Side-chain replacements in a minibinder against a CBS domain-containing protein

The target was a CBS domain-containing protein, possibly a single domain of it. The site was a largely helical surface with adjoining loops, carrying both hydrophobic and charged side chains.

Target sequence: MNILFFLSPKQDLMYVYDDFTLRQTLEKWENNRYASIPVLNRKGEYVGTLTEGDILWGLKKYHGLDLEAAEDVPISSFAHKRDYKAVTVSTSMDQLIEAAMNQNFVPVVDDRGMFIGIVRRQAIIRYCYDKTRAEQSAAKPARRREMASAAAN

Starting minibinder, 89 residues: MSKLEEGKELAKEIVRKLQKIRKKHGFEVPDEDQYQDRMDVIDSVNAKELKNLAKFIVFLYGKAIFFSGLDPEGEKEVNKKVEKIHKLL

Predicted structure:
Amino acid sequence: MNILFFLSPKQDLMYVYDDFTLRQTLEKWENNRYASIPVLNRKGEYVGTLTEGDILWGLKKYHGLDLEAAEDVPISSFAHKRDYKAVTVSTSMDQLIEAAMNQNFVPVVDDRGMFIGIVRRQAIIRYCYDKTRAEQSAAKPARRREMASAAAN
Amino acid sequence: MSKLEEGKELAKEIVRKLQKIRKKHGFEVPDEDQYQDRMDVIDSVNAKELKNLAKFIVFLYGKAIFFSGLDPEGEKEVNKKVEKIHKLL
């Protein structure tokens, strides 16, 4: 199983650049369905992840939770980025699952370090759940045929 | 309970309500560490900061749902609590 099967690709994601201001970050956050957002450099390399708590703590510590005072300040100057472990397309499913146990999402990079998307813990869980249900449905006809054959004998 | 402590409790209620609203609409609910970060920030603020925080939590955590019009009753309830905090302090 290739981990690209689980990929939420970069083109479908909200992300920010490490030189974004607070205002630019919040504009992206308005459309963000998730509790965190990937941070990239302008080359497209993954450099970290921001959570809502990272923004709140940084704004409190350095700007007194004053949005107007901080909205034009680079987010990197006050918000601590989390260093989530990234994986590559060659990463094994066991290693991907291990990363997902410790992170709500797993950044995925290519061989050049370029960010190509994320794998969410929930996508792995959903796939496993749906596959288990599909395997149970497929197995039921086979068991039914075995029982019918036995009864005809 | 002081006015500040009462305001902090209202802010925590906002966080809990937003968590339920996000779960209801299929948005990601933050993990336990991220949830605790919000509670710790609330506990750390003074009155001026709490007014800013209450509005900002709704923006950061609720905006995608409320801007889309997905939960107008939830938005009304949350905004009432923000107003209570502002009048209290």

All structures and binding effects described here were computed, not measured. Each step made replacements in the incumbent, the best binder so far, and was compared with it.

Step 1 was p.Glu49Ser + p.Asn52His, in binder helix 3. Glu49 had formed a salt bridge with target Lys60, and Asn52 a hydrogen bond to the backbone of target Leu65. Adding the pair was predicted to weaken binding, so the incumbent stayed. Ser49 only grazed the target, and His52 lay against Leu65 without the hydrogen bond. Either lost polar link could have been responsible.

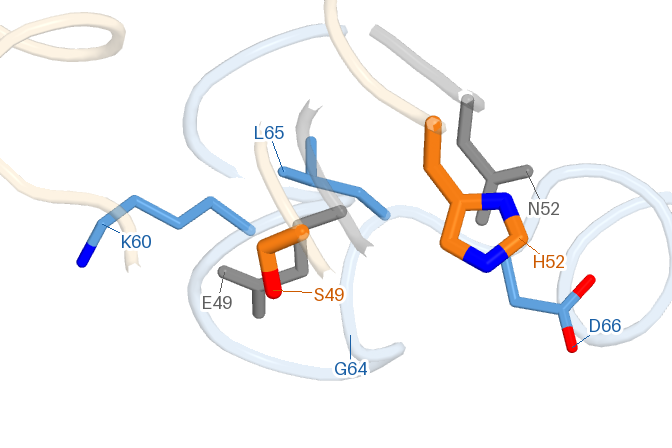
Close-up of p.Glu49Ser + p.Asn52His, with old side chains gray, new ones orange, and target Lys60, Gly64, Leu65 and Asp66 blue. Each close-up shows one of several predicted models, with close polar atoms joined by dashes; some don't hold up in repeat predictions, and the text doesn't count them.

Step 2 was p.Ala64His, in helix 3, where alanine had brushed target Glu30 and Asn32. The variant was no different from the incumbent in modelled binding and was set aside. His64 rested on Glu30 and hydrogen-bonded to target Asn31, but binder Leu60 lost touch with target Leu56, perhaps cancelling the gain.

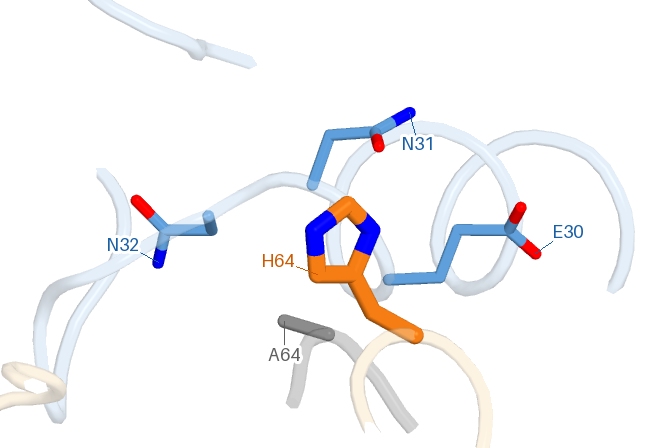
The p.Ala64His replacement beside target Glu30, Asn31 and Asn32.

Step 3 was p.His25Tyr + p.Phe59His. The backbone of His25, in helix 1, had hydrogen-bonded to target Arg33, while Phe59, in helix 3, had leaned on target Leu26. The prediction, in short, was no change, and neither was kept. Tyr25 retained the backbone bond, and His59 touched target Leu26 and Leu67, so the new rings apparently did similar work.

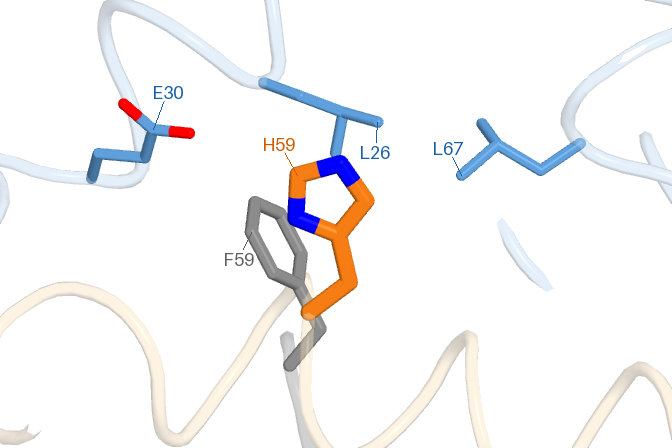
The p.Phe59His replacement with target Leu26, Glu30 and Leu67.

Step 4 was p.Asp37Ser + p.Lys63Arg. Asp37, in helix 2, had paired with target Arg82, and Lys63, in helix 3, had lain against target Glu30. This variant was computed to be an equally effective binder, and the incumbent stood. Ser37 hydrogen-bonded to target Trp57, and Arg63 formed a salt bridge with Glu30, which may have offset the lost charge pair.

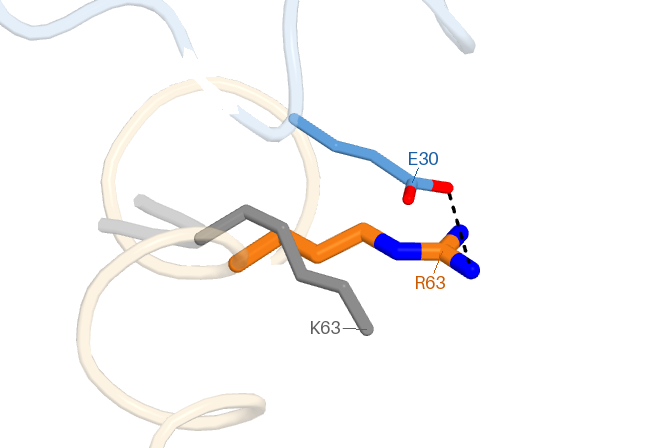
The p.Lys63Arg replacement next to target Glu30.

Step 5 was p.Phe27Ala + p.Ala64Lys. Phe27, in the loop after helix 1, had rested on target Arg33, and Ala64 had skimmed target Glu30 and Asn32. Adding these was expected to weaken binding, and they were dropped. Ala27 made no lasting contact, Lys64 hardly reached the target, and binder His25 lost its bond to Arg33. A looser hold on Arg33 was a plausible cause, though the lysine could also have contributed.

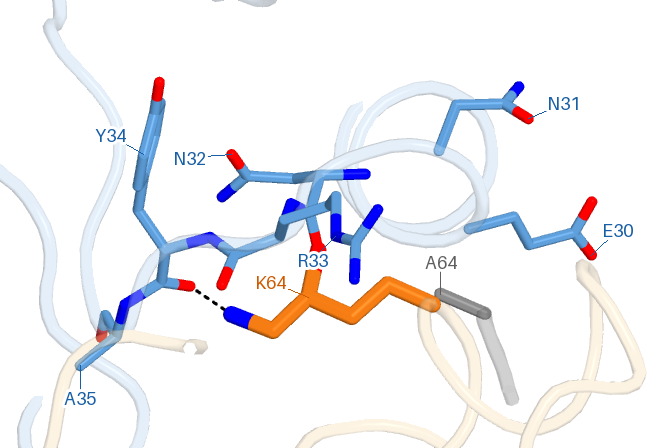
The p.Ala64Lys replacement near target Glu30 through Ala35.

Step 6 was p.Arg22Trp + p.Phe59Asn. Arg22, in helix 1, had hydrogen-bonded to the backbone of target Arg33, and Phe59 had contacted target Leu26. The variant matched the incumbent in predicted binding and was not adopted. Trp22 settled on target Tyr34, while Asn59 had no stable partner. New aromatic packing may have balanced what was lost.

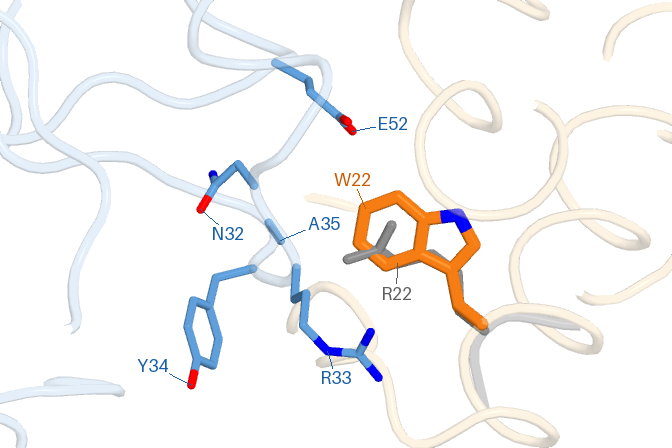
The p.Arg22Trp replacement with target Arg33, Tyr34, Ala35 and Glu52.

Step 7 was p.Arg38Tyr + p.Val41Met, in helix 2. Arg38 had formed a salt bridge with target Glu52, and Val41 had sat against target Trp57. In brief, the model suggested no change, and the incumbent remained. Tyr38 hydrogen-bonded to Glu52, and Met41 spread across target Leu56, Trp57 and Lys60. Binder Asp40 and Ser44 came off Trp57, however, so contacts seemed mostly to have been traded.

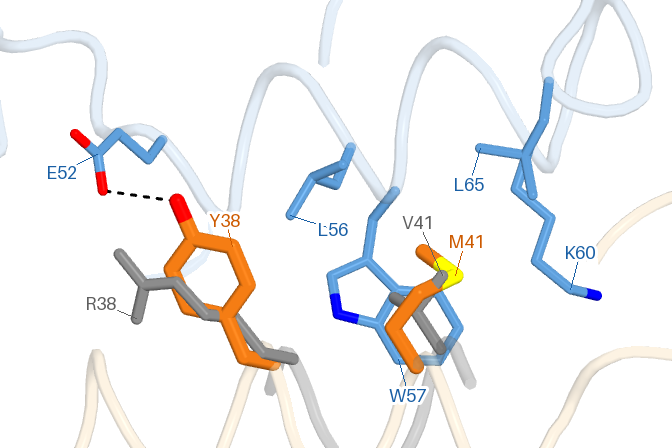
The p.Arg38Tyr + p.Val41Met replacements among target Glu52, Leu56, Trp57, Lys60 and Leu65.

Step 8 was p.Tyr61Met + p.Phe67Lys, in helix 3. Tyr61 had pressed on target Glu52, and Phe67 had lacked a consistent target contact. This variant was predicted to be a stronger binder and became the incumbent. Lys67 formed a salt bridge with target Glu30 and a hydrogen bond to target Asn31, while Met61 only grazed Glu52. Charge pairing at this polar patch was the likeliest explanation, although neither replacement was tested alone.

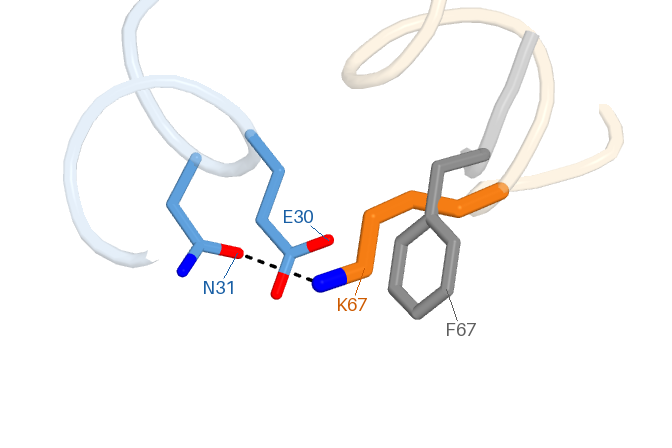
The p.Phe67Lys replacement beside target Glu30 and Asn31.

Step 9 was p.Phe27Ser + p.Phe56Leu. Phe27 had lain on target Arg33, and Phe56, in helix 3, on target Leu56, Leu59 and Leu67. Adding both was predicted to tighten binding, and they were carried forward. Ser27 hydrogen-bonded to the side chain and backbone of Arg33, although binder Glu28 lost its bonds to the target backbone. The new leucine still met target Leu56 and Leu67. Serine's hydroxyl, which alanine lacked, may have helped, as may a better fit among the leucines.

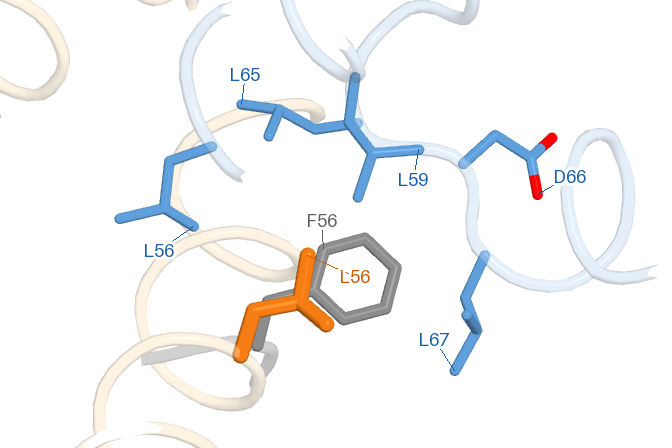
The p.Phe56Leu replacement with target Leu56, Leu59, Leu65 and Leu67.

Step 10 was p.Glu28Phe, in the loop after helix 1. Glu28 had touched target Tyr34 and hydrogen-bonded to target Asn104. The variant's modelled binding was no different from the incumbent's, and it was left behind. Phe28 merely brushed Asn104, suggesting that the glutamate side chain had contributed little here.

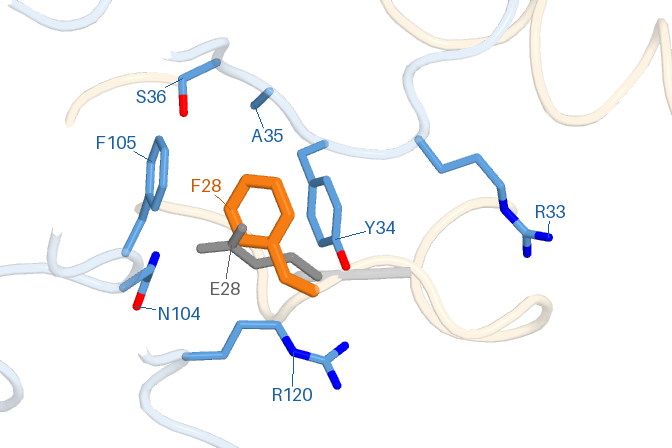
The p.Glu28Phe replacement near target Arg33, Tyr34, Ala35 and Asn104.

Step 11 was p.Asp37Leu + p.Leu60Tyr. Asp37 had touched target Trp57 and paired with target Arg82. Leu60, in helix 3, had nestled among target Trp29, Glu52, Ile55 and Leu56. The short version was far worse predicted binding, and the pair was rejected. Leu37 gave up the salt bridge and met target Gly53, while Tyr60 kept the leucine's neighbours and added target Leu26. Because that bridge had been lost without net cost in step 4, crowding by the larger, more polar tyrosine was suspected, but Leu37 could not be cleared.

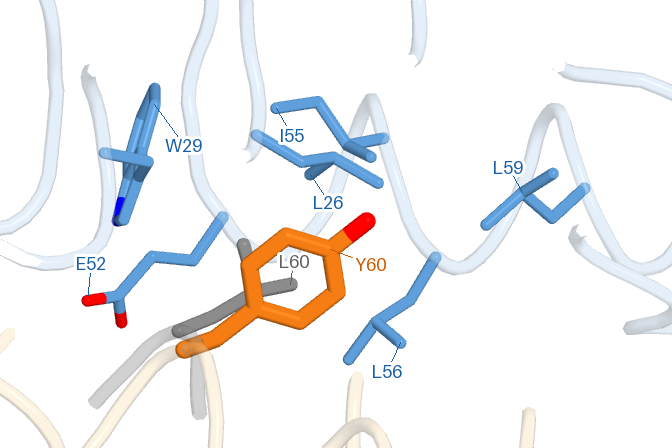
The p.Leu60Tyr replacement among target Leu26, Trp29, Glu52, Ile55, Leu56 and Leu59.

Step 12 was p.Pro30Leu, at a loop position that had lightly touched target Ala35. This variant was computed to be a stronger binder and took over as incumbent. Leu30 only skimmed target Ala35 and Glu52, which explained little. Binder Glu28 regained its bonds to the backbone of target Arg33 and Ala35, so removing the rigid proline may have let the loop settle better.

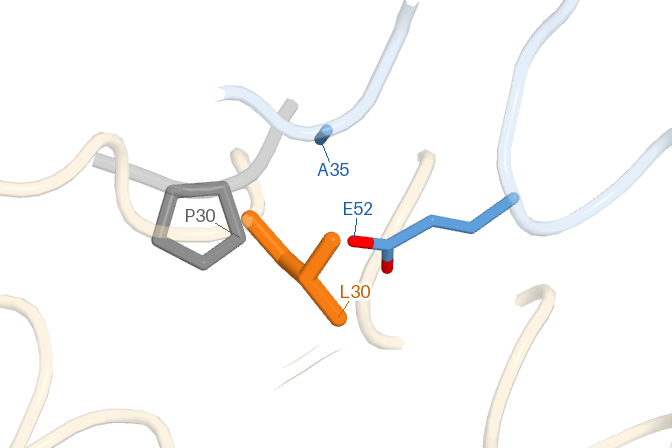
The p.Pro30Leu replacement beside target Ala35 and Glu52.

Step 13 was p.Arg38Met + p.Ile65Lys. Arg38 had paired with target Glu52 and touched target Leu56, while Ile65, in helix 3, had rested on target Arg33. Adding these was expected to weaken binding, so the incumbent held. Met38 kept both neighbours without the salt bridge, Lys65 found no steady partner, and binder His25 and Ser27 let go of Arg33. Since tyrosine at position 38 had been tolerated in step 7, disruption around Arg33 seemed the likelier cause.

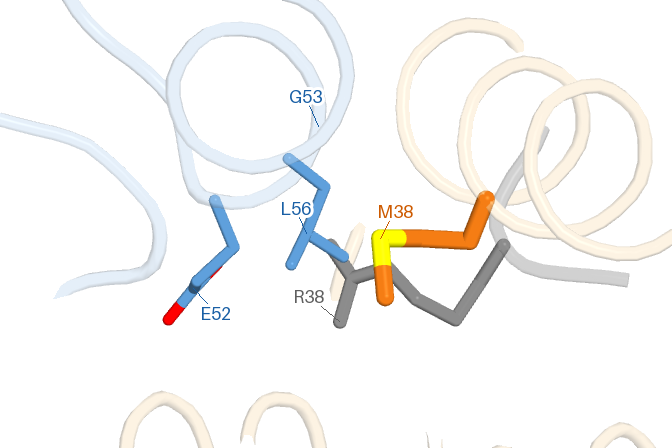
The p.Arg38Met replacement with target Glu52, Gly53 and Leu56.

Step 14 was p.Leu56Pro + p.Lys63Met. Binder Leu56 had contacted target Leu56, Leu59, Leu65 and Leu67, and binder Lys63 had lain on target Glu30. The variant was level with the incumbent in predicted binding and was not retained. Pro56 still reached target Leu56 and Leu67, and Met63 stayed on Glu30. Proline usually strains a helix, but a restored salt bridge from binder Glu49 to target Lys60 may have compensated.

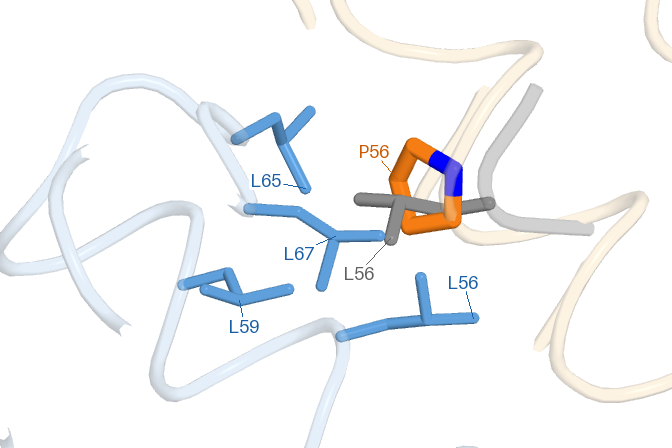
The p.Leu56Pro replacement with target Leu56, Leu59, Leu65 and Leu67.

Step 15 was p.His25Trp, where the histidine's backbone had hydrogen-bonded to target Arg33. In short, no change was predicted, and histidine stayed. Trp25 made the same bond, probably because a backbone contact depends little on the side chain.

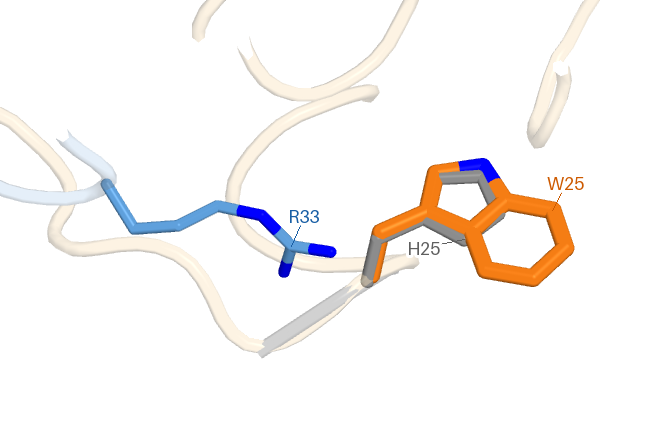
The p.His25Trp replacement next to target Arg33.

The best design overall was the incumbent from step 12, carrying p.Phe27Ser + p.Pro30Leu + p.Phe56Leu + p.Tyr61Met + p.Phe67Lys. It ranked far above the start in predicted binding, and its interface was modelled with confidence.

Final sequence: MSKLEEGKELAKEIVRKLQKIRKKHGSEVLDEDQYQDRMDVIDSVNAKELKNLAKLIVFLMGKAIFKSGLDPEGEKEVNKKVEKIHKLL

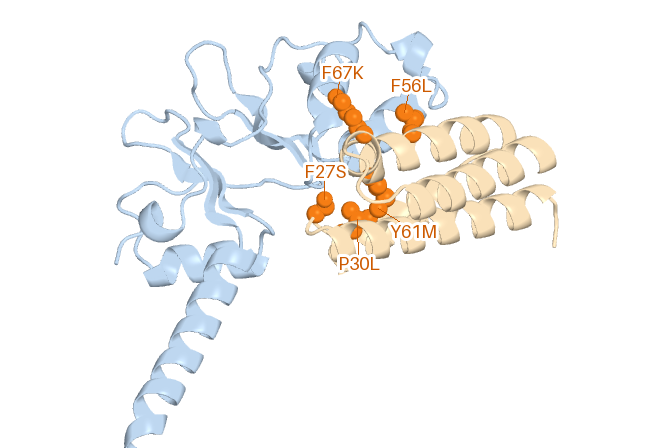
The whole final complex, with the target pale blue, the binder pale orange, and side chains that differ from the start as orange spheres.

The predictions favored a hydrophobic centre, with binder Val41, Leu53, Leu56 and Leu60 covering the target's Trp29, Trp57 and nearby leucines. Around it, the preferred binder had a positive side chain at position 67 facing target Glu30, a small hydrogen-bonding one at 27 and a hydrophobic one at 65 against target Arg33, and leucine instead of proline at 30. Of these preferences, only the last was isolated by a single replacement. Binder positions 25, 28, 59 and 63 accepted other side chains without evident gain.

The predictions argued against disturbing binder Glu49 and Asn52 together, and against pairs that stripped side-chain contact from target Arg33. Most strongly, they disfavored a bulky tyrosine at binder position 60 combined with leucine in place of Asp37.